# Reading a Helical Minibinder Against a Bacterial Pyrophosphokinase

The target is 2-amino-4-hydroxy-6-hydroxymethyldihydropteridine pyrophosphokinase from Bacteria, an enzyme of folate biosynthesis. The binder is a 73-residue minibinder with three helices.

Target sequence: MAIASSSVAVRVLLALGSNLGDRIGYLRAATAAIVERGYLERVRFSPIYETAPVGCSDQPNFLNCCITGTTSLPPDQLHSTLKALEVELGRKPRPRWHEREIDVDLILYGNLILRTPELEIPHPQALERAFVLIPAQAIAPEWIFPGTGRTIGELAATVKAEPPLRQIEESLFH

Starting design: MTFPEKVRAIGKEVVKEIGDKSPEIQEIAEEKSKKYQKEVEKEEGLTDEEYLAEFRTIFEAYLILYRWYKKNQ

Modelled complex:
Amino acid sequence: MAIASSSVAVRVLLALGSNLGDRIGYLRAATAAIVERGYLERVRFSPIYETAPVGCSDQPNFLNCCITGTTSLPPDQLHSTLKALEVELGRKPRPRWHEREIDVDLILYGNLILRTPELEIPHPQALERAFVLIPAQAIAPEWIFPGTGRTIGELAATVKAEPPLRQIEESLFH
Amino acid sequence: MTFPEKVRAIGKEVVKEIGDKSPEIQEIAEEKSKKYQKEVEKEEGLTDEEYLAEFRTIFEAYLILYRWYKKNQ
């Protein structure tokens, strides 16, 4: 593992989602890879929530969760590593076309505010997404969301939760 | 219990919770318990509780990932 120069671990917030196939399995596999491969350390796991898809589509319901941890990877490397993981987990035992069954989004990276064509941190949609803020407040309610002056808990309390979220009984880890 | 015994007990608990009774998983639990103990013993500043929690998390992650790839071969 070639981590160039940073010796300082940075706290991060990730959001995970799945609406296709073995949704629990995908969330667990993604989280397990992140932990086992050391992309994040000292990981905390939110409950898993189910939501109906946005719009008039008959798509399957989403399962969403968040995790927190610390990383020594620079933000661009962490982002690209998470996107490579999405591809890895969506592959079948034999080659064929398949859709991505898992999303792993970098929401916060310490107090960083970054806007480039390849990467925006905080994630540009996070403030409007109950399926990000509600799980996030379960594990990091006191974190300041960069650029807002507000905690995740405060933001979650006022976010529009349509469609509503339902916590499910299954968990990421025991 | 001794500290190594606590690590092994956590390993057995995780295997039970995952619900995989195969001998492979039991051997992995034994091997990982020994390896993790050796790798972490050199790091000063960890409390026993922090060490046990970290082991549980990493070991559960390993088993989840191992079983996921085996299922999706």

Helix 3 of the binder supplies most of the interface. Its Ala61 and Ile64 sit against the target's Ala32 and Phe173, Leu65 meets Ala33, and Trp68 covers Gly25, Tyr26, Ala29 and Leu89. Polar contacts surround this greasy strip: binder Glu50 pairs with the target's Arg42, Glu60 hydrogen-bonds to His174, Tyr69 to Glu88, and Lys71 pairs with Asp22. Helix 1 adds Glu17, which rests on His174.

Structures and outcomes alike are computed, not measured: a model judged whether each change would help, hurt or leave binding as it was. Each candidate is compared with the template, the best design so far.

## 1. Isoleucine at 60, tryptophan at 61, glutamine at 68

This candidate makes three changes on helix 3: isoleucine in place of Glu60, tryptophan in place of Ala61 and glutamine in place of Trp68. Glu60 packs against the target's Phe173 and His174 and hydrogen-bonds to His174. Ala61 fits among Ala32, Val35, Glu36 and Phe173, and Trp68 covers the patch around Ala29.

The predicted effect is strongly negative, and the template stays. The model no longer places the binder with confidence, so there are no new contacts to read. Tryptophan's bulk at the snug position 61 may contribute, but the three changes cannot be separated.

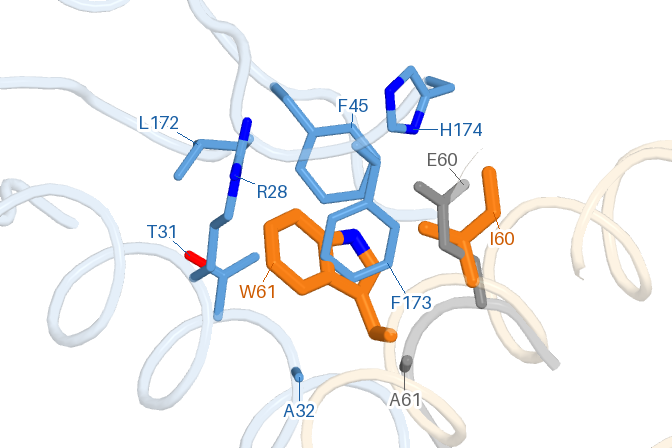
Tryptophan in place of Ala61 and isoleucine in place of Glu60, laid onto the earlier pose, with the old side chains gray, the new ones orange and target residues including Ala32, Phe173 and His174 blue. Only one of the repeated predictions is pictured each time, with dashes for its possible hydrogen bonds; the text counts only contacts that most of the models share.

## 2. Asparagine at 24

Here asparagine stands in place of Glu24, a loop residue with no steady contact to the target. The change removes a negative charge.

The candidate scores above the template and replaces it, so Asn24 is carried forward. Asn24 does not touch the target either. Elsewhere, binder Arg8 now forms a salt bridge with the target's Glu36 and Ile58 packs on Val35, while Glu17 loses His174. These shifts may account for the predicted gain, though the contacts do not show how position 24 causes them.

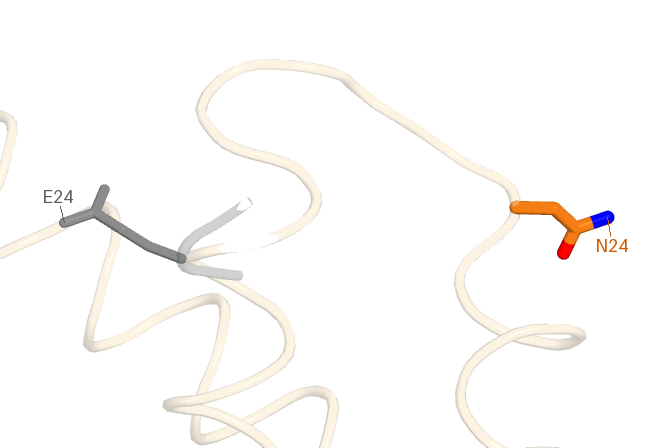
Asparagine in place of Glu24, with the old binder laid onto the new pose and no target residue close enough to be drawn.

## 3. Arginine at 46, valine at 64, methionine at 69

The changes are arginine in place of Leu46, valine in place of Ile64 and methionine in place of Tyr69. Leu46, in a loop, only grazes the target's Arg42. Ile64 packs on Arg28, Ala32 and Phe173, and Tyr69 both packs on Glu88 and hydrogen-bonds to it.

Together they are predicted to weaken binding by a large margin, and the template is kept. Arg46 now lies near the target's Arg42, Val64 keeps all of Ile64's contacts, and Met69 packs on Glu88 without the hydrogen bond. Repulsion between the two arginines and the lost hydrogen bond are the likelier causes, but their shares are unknown.

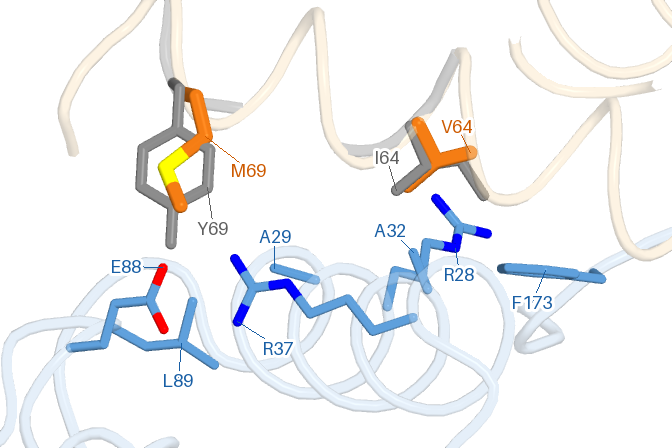
Valine in place of Ile64 and methionine in place of Tyr69, near target residues including Arg28, Phe173 and Glu88.

## 4. Lysine at 8

Lysine takes the place of Arg8 on helix 1, where the arginine packs on the target's Glu36 and forms a salt bridge with it.

This single change is computed to be highly unfavorable, so Arg8 remains in the template. Lys8 holds no steady contact, and the whole pose shifts: binder Glu54 loses Arg42, and Thr57 loses Phe173. Since lysine is also positively charged, charge alone seems insufficient here; arginine's larger, flatter head group may matter.

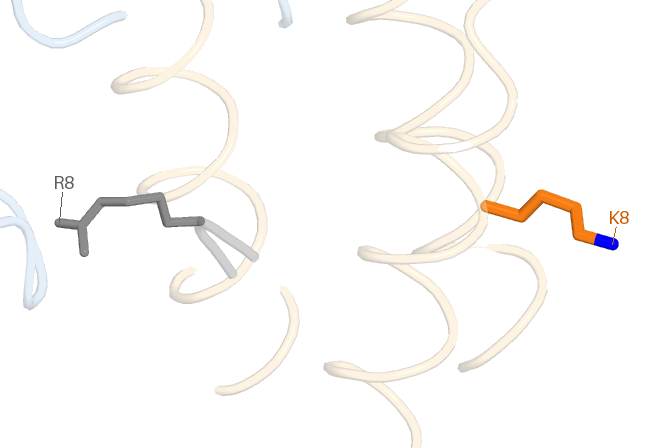
Lysine in place of Arg8, with the old binder laid onto the new pose and no target residue close enough to be drawn.

## 5. Isoleucine at 8, glutamine at 60, phenylalanine at 71

This candidate has isoleucine in place of Arg8, glutamine in place of Glu60 and phenylalanine in place of Lys71. Arg8 pairs with the target's Glu36, Glu60 packs on Phe173 and hydrogen-bonds to His174, and Lys71, near the end of helix 3, pairs with Asp22.

It scores below the template, which is retained. Ile8 still packs on Glu36 but cannot form a salt bridge. Gln60 keeps the packing and the hydrogen bond to His174's backbone, while Phe71 finds no steady partner. Two lost charge pairs offer a plausible reason, without showing which counts more.

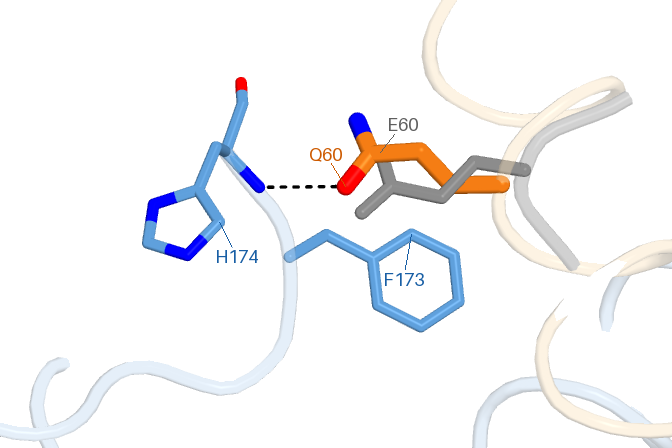
Glutamine in place of Glu60, beside the target's Phe173 and His174.

## 6. Glutamine at 21, aspartate at 30, proline at 48

Three changes fall away from the target: glutamine in place of Lys21 in a loop, aspartate in place of Glu30 on helix 2, and proline in place of Asp48 near the start of helix 3. None of the old residues has a steady contact.

The trio is predicted to boost binding, and all three changes join Asn24 in the template. The new residues do not touch the target either, so the contacts leave the gain unexplained. Proline is often well tolerated at the start of a helix, so a steadier binder is possible, but no single change can take the credit.

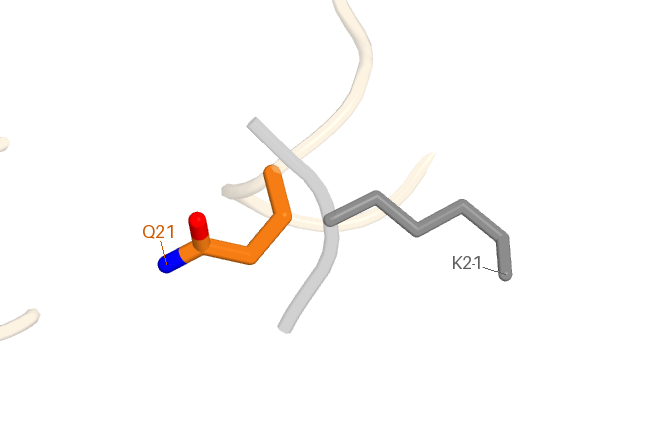
Glutamine in place of Lys21, with no target residue close enough to be drawn.

## 7. Aspartate at 61

Aspartate replaces Ala61, the small helix 3 residue set among the target's Ala32, Val35, Glu36 and Phe173.

The predicted effect is strongly negative, and Ala61 stays. No trustworthy placement remains. A likely reason is that aspartate brings a negative charge into a largely greasy pocket that also borders the target's Glu36.

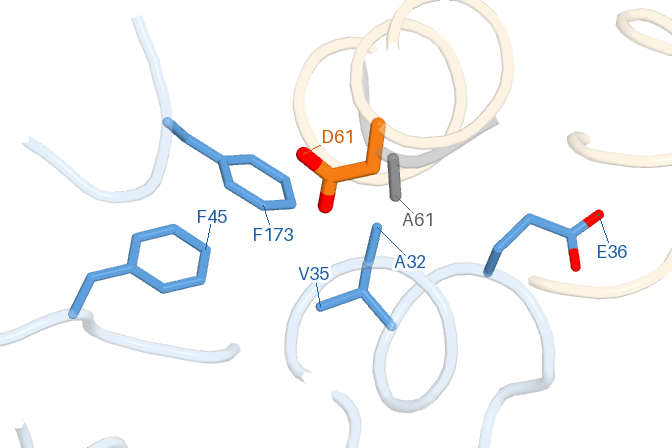
Aspartate in place of Ala61, laid onto the earlier pose, near target residues including Ala32, Val35, Glu36 and Phe173.

## 8. Arginine at 54, leucine at 58, isoleucine at 65

All three changes are on helix 3: arginine in place of Glu54, leucine in place of Ile58 and isoleucine in place of Leu65. Glu54 packs on the target's Arg42 and hydrogen-bonds to its backbone, Ile58 packs on Val35, and Leu65 packs on Ala33 and Glu36.

The candidate scores far below the template, which is unchanged. The model gives no reliable pose. Setting an arginine against the target's Arg42 is the most obvious liability, yet the two subtler swaps may also contribute.

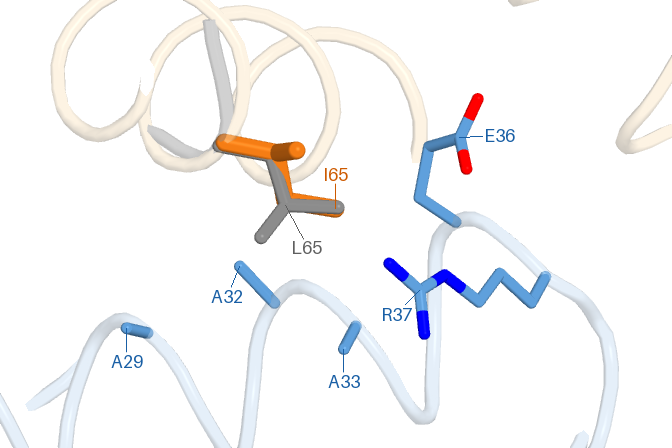
Isoleucine in place of Leu65, laid onto the earlier pose, near target residues including Ala33 and Glu36.

## 9. Tyrosine at 54

Tyrosine alone now replaces Glu54, the partner of the target's Arg42.

The change is predicted to diminish binding, and Glu54 is kept. Tyr54 merely brushes the target's Glu41 and loses both the packing on Arg42 and the hydrogen bond to its backbone. Without a negative charge, tyrosine is probably a poorer neighbor for that arginine.

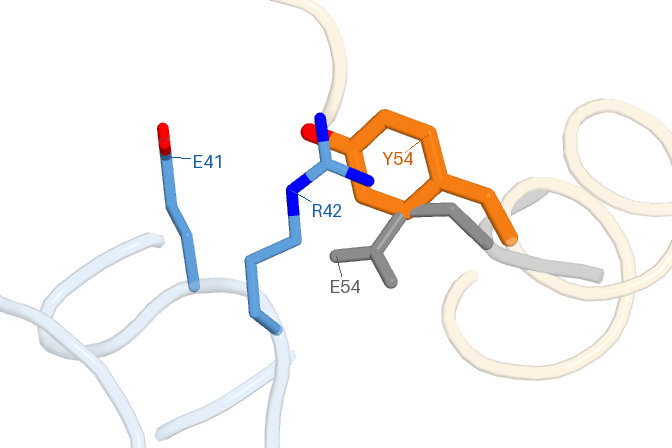
Tyrosine in place of Glu54, near the target's Glu41 and Arg42.

## 10. Lysine at 64

Lysine replaces Ile64, which packs on the target's Arg28, Ala32 and Phe173 from the middle of helix 3.

This is computed to be highly unfavorable; the template keeps Ile64. The pose loses its confidence. Lysine would place a positive charge in a greasy contact and close to the target's Arg28, which probably explains the result.

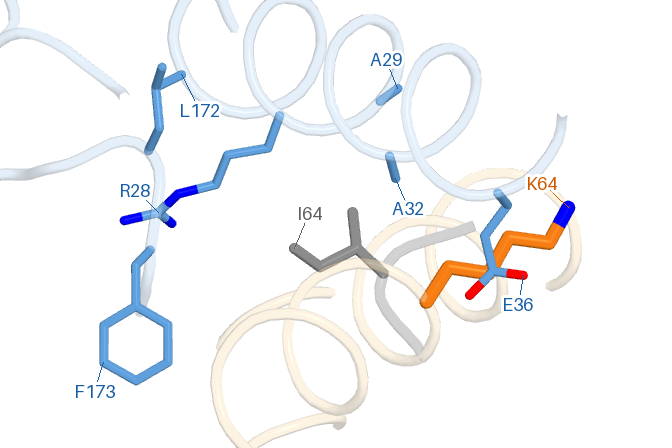
Lysine in place of Ile64, near target residues including Arg28, Ala32 and Phe173.

## 11. Tyrosine at 8, proline at 44, tyrosine at 60

The changes are tyrosine in place of Arg8, proline in place of Glu44 and tyrosine in place of Glu60. In the current template Arg8 forms a salt bridge with the target's Glu36 and hydrogen-bonds to its backbone. Glu44, on helix 2, sits near the like-charged Glu41, and Glu60 holds Phe173 and His174.

A large predicted loss follows, and nothing is carried forward. No dependable pose survives. Losing Arg8's charge is one probable cause; proline, which can disrupt a helix, is another.

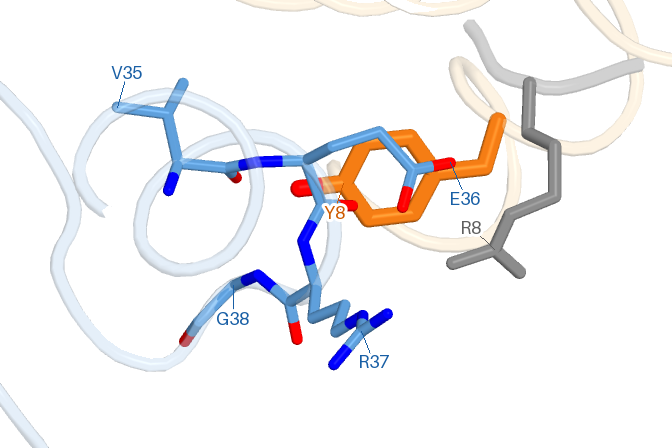
Tyrosine in place of Arg8, laid onto the earlier pose, near target residues including Glu36 and Gly38.

## 12. Lysine at 58, alanine at 60, tyrosine at 65

Helix 3 receives lysine in place of Ile58, alanine in place of Glu60 and tyrosine in place of Leu65. The old residues pack on the target's Val35, on Phe173 and His174, and on Ala33 and Glu36, respectively; Glu60 also hydrogen-bonds to His174's backbone.

The set is predicted to weaken binding greatly, so the template stands. There are gains: Lys58 forms a salt bridge with Glu41, and Tyr65 hydrogen-bonds to Arg37 and Glu88. But Ala60 loses His174, Pro4 loses Gly38, and Ala61 loses Glu36. The new polar contacts apparently do not repay the lost packing.

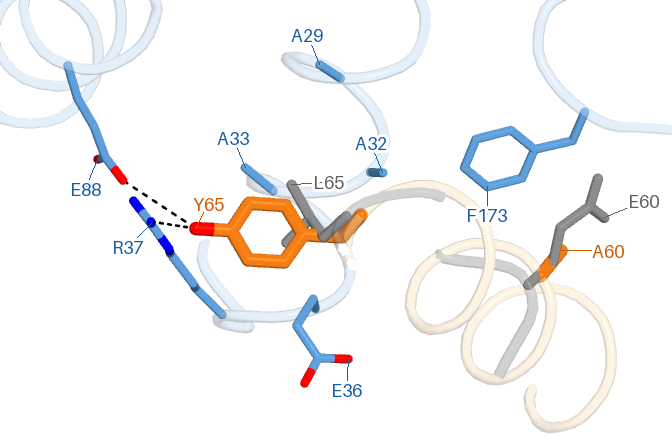
Tyrosine in place of Leu65 and alanine in place of Glu60, near target residues including Ala33, Arg37, Glu88 and Phe173.

## 13. Valine at 4, leucine at 34, lysine at 69

This candidate has valine in place of Pro4 on helix 1, leucine in place of Lys34 on helix 2 and lysine in place of Tyr69 on helix 3. Pro4 packs on the target's Gly38, Lys34 touches nothing steadily, and Tyr69 hydrogen-bonds to Glu88.

The computed effect is neutral, and the template is retained. Val4 adds contact with Glu36, Leu34 remains free of the target, and Lys69 gives up the hydrogen bond and sits near the like-charged Arg37. A gain at 4 may offset a loss at 69, though this candidate cannot prove it.

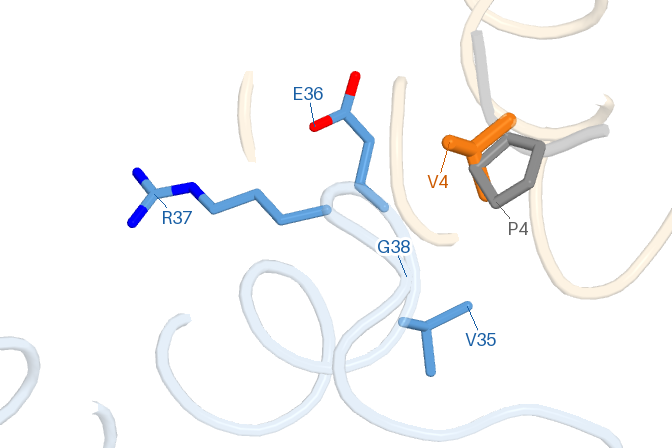
Valine in place of Pro4, near target residues including Glu36 and Gly38.

## 14. Alanine at 60

Alanine alone replaces Glu60, which packs on the target's Phe173 and His174 and hydrogen-bonds to the latter's backbone.

It scores below the template, so Glu60 stays. Ala60 still packs on Phe173 but no longer reaches His174. The shorter, nonpolar side chain cannot replace the hydrogen bond, a likely source of the predicted loss.

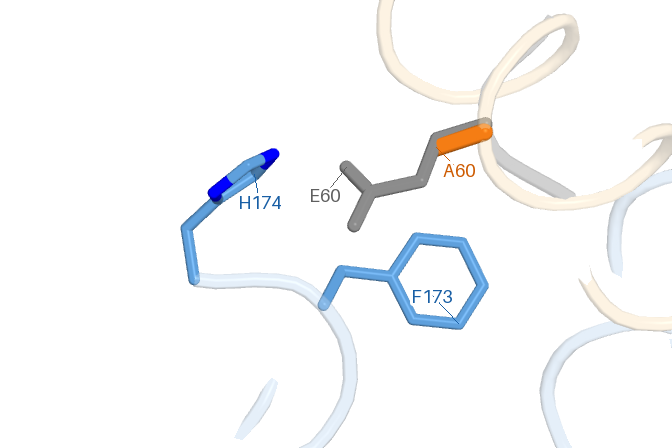
Alanine in place of Glu60, beside the target's Phe173 and His174.

## 15. Methionine at 65

Methionine replaces Leu65, which packs on the target's Ala33 and Glu36.

The predicted effect is negative, and Leu65 is kept. Met65 touches Ala29, Ala32 and Ala33 but leaves Glu36, and Pro4 loses Gly38. More alanine contacts do not bring a better score; methionine's greater flexibility may be a cost.

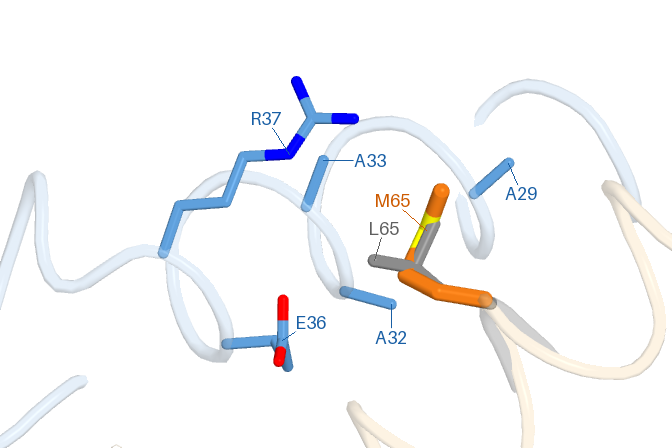
Methionine in place of Leu65, near target residues including Ala29, Ala33 and Glu36.

## 16. Glutamine at 44

Glutamine replaces Glu44, the helix 2 residue lying near the target's Glu41, where like charges meet.

Binding is predicted to be essentially unchanged, and the template keeps Glu44. Gln44 hydrogen-bonds to Arg42, and binder Glu54 gains a salt bridge with that same arginine. Easing the repulsion looks sensible, yet the contacts do not explain why it brings no computed benefit.

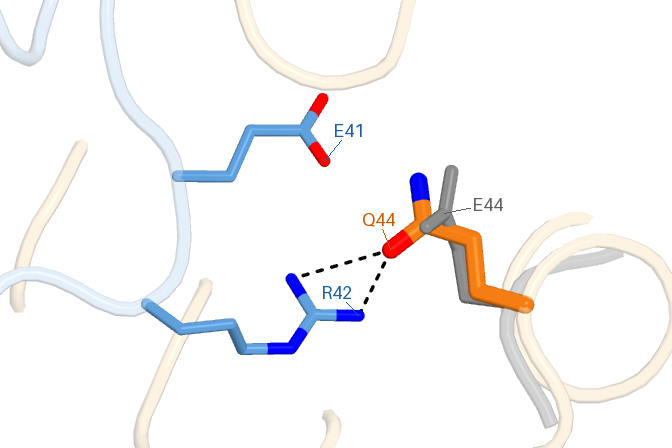
Glutamine in place of Glu44, near the target's Glu41 and Arg42.

## 17. Methionine at 58, tyrosine at 65, aspartate at 71

Helix 3 takes methionine in place of Ile58, tyrosine in place of Leu65 and aspartate in place of Lys71. Ile58 packs on the target's Val35, Leu65 on Ala33 and Glu36, and Lys71 now only grazes Asp22.

The combination is computed to be unfavorable, leaving the template as it was. Met58 makes only slight contact, Asp71 none that lasts, and Glu54 loses its hydrogen bond to Arg42's backbone. Tyr65 packs widely and hydrogen-bonds to Arg37, but this evidently does not compensate for the rest.

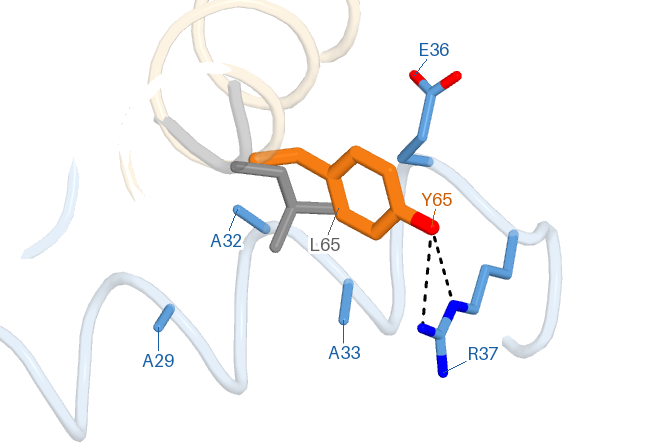
Tyrosine in place of Leu65, near target residues including Ala32, Ala33, Glu36 and Arg37.

## 18. Aspartate at 71

Aspartate alone replaces Lys71, which lightly touches the target's Asp22.

The change is predicted to weaken binding, and Lys71 remains. Asp71 has no steady contact, and Pro4 again loses Gly38. Replacing an opposite charge with a like one near Asp22 is the probable reason.

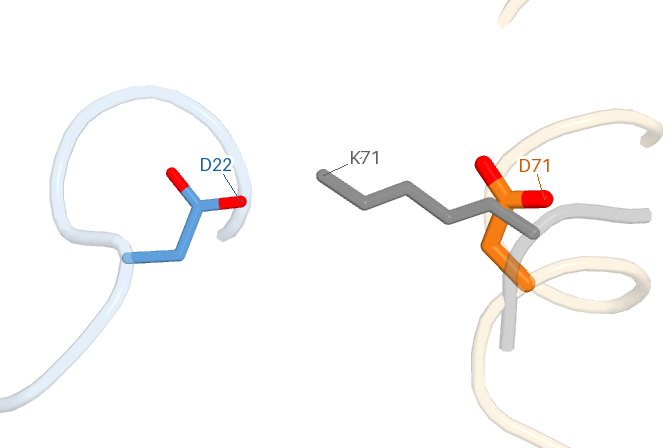
Aspartate in place of Lys71, near the target's Asp22.

## The final design

The best design is the template set at candidate 6, carrying Asn24, Gln21, Asp30 and Pro48. It scores far above the starting design, and its predicted interface is confident.

Final design: MTFPEKVRAIGKEVVKEIGDQSPNIQEIADEKSKKYQKEVEKEEGLTPEEYLAEFRTIFEAYLILYRWYKKNQ

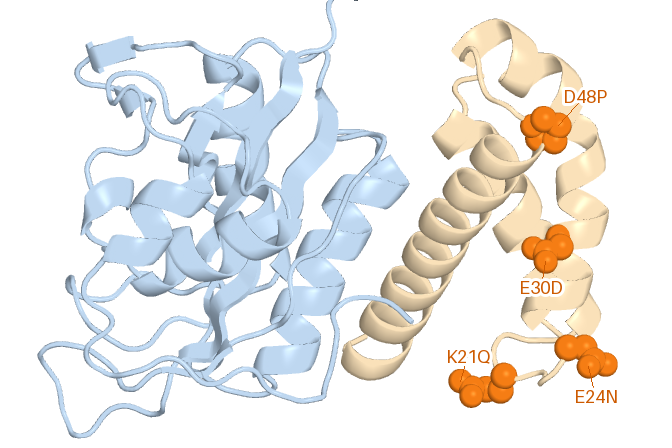
The whole final complex, with the target pale blue, the binder pale orange and the side chains that differ from the start shown as orange spheres.

## What this target wants from a binder

The predictions favor a greasy helix face against the target's Ala32, Ala33, Val35 and Phe173. Position 61 should stay small and uncharged: aspartate alone fails there, and tryptophan fails in company. Position 64 wants a greasy side chain, not lysine; valine keeps the contacts, but was tried only within a losing set. Leucine is the best residue tried at 65, and extra contacts from methionine or tyrosine do not improve on it. Isoleucine at 58 and tryptophan at 68 are worth keeping, though their replacements were tested only in groups.

Around that face, charge should complement the target. Arginine at 8 suits Glu36, and even lysine is a poor substitute. Glutamate at 54 suits Arg42, glutamate at 60 reaches His174, and a positive charge at 71 suits Asp22 better than a negative one. Avoid burying charge in the greasy strip or placing like charges together, as with arginine near Arg42. Position 44 is more forgiving, since glutamine there is neutral.

Finally, both predicted improvements come from residues that do not touch the target. Positions away from the interface therefore deserve attention, even when contacts cannot explain their effect.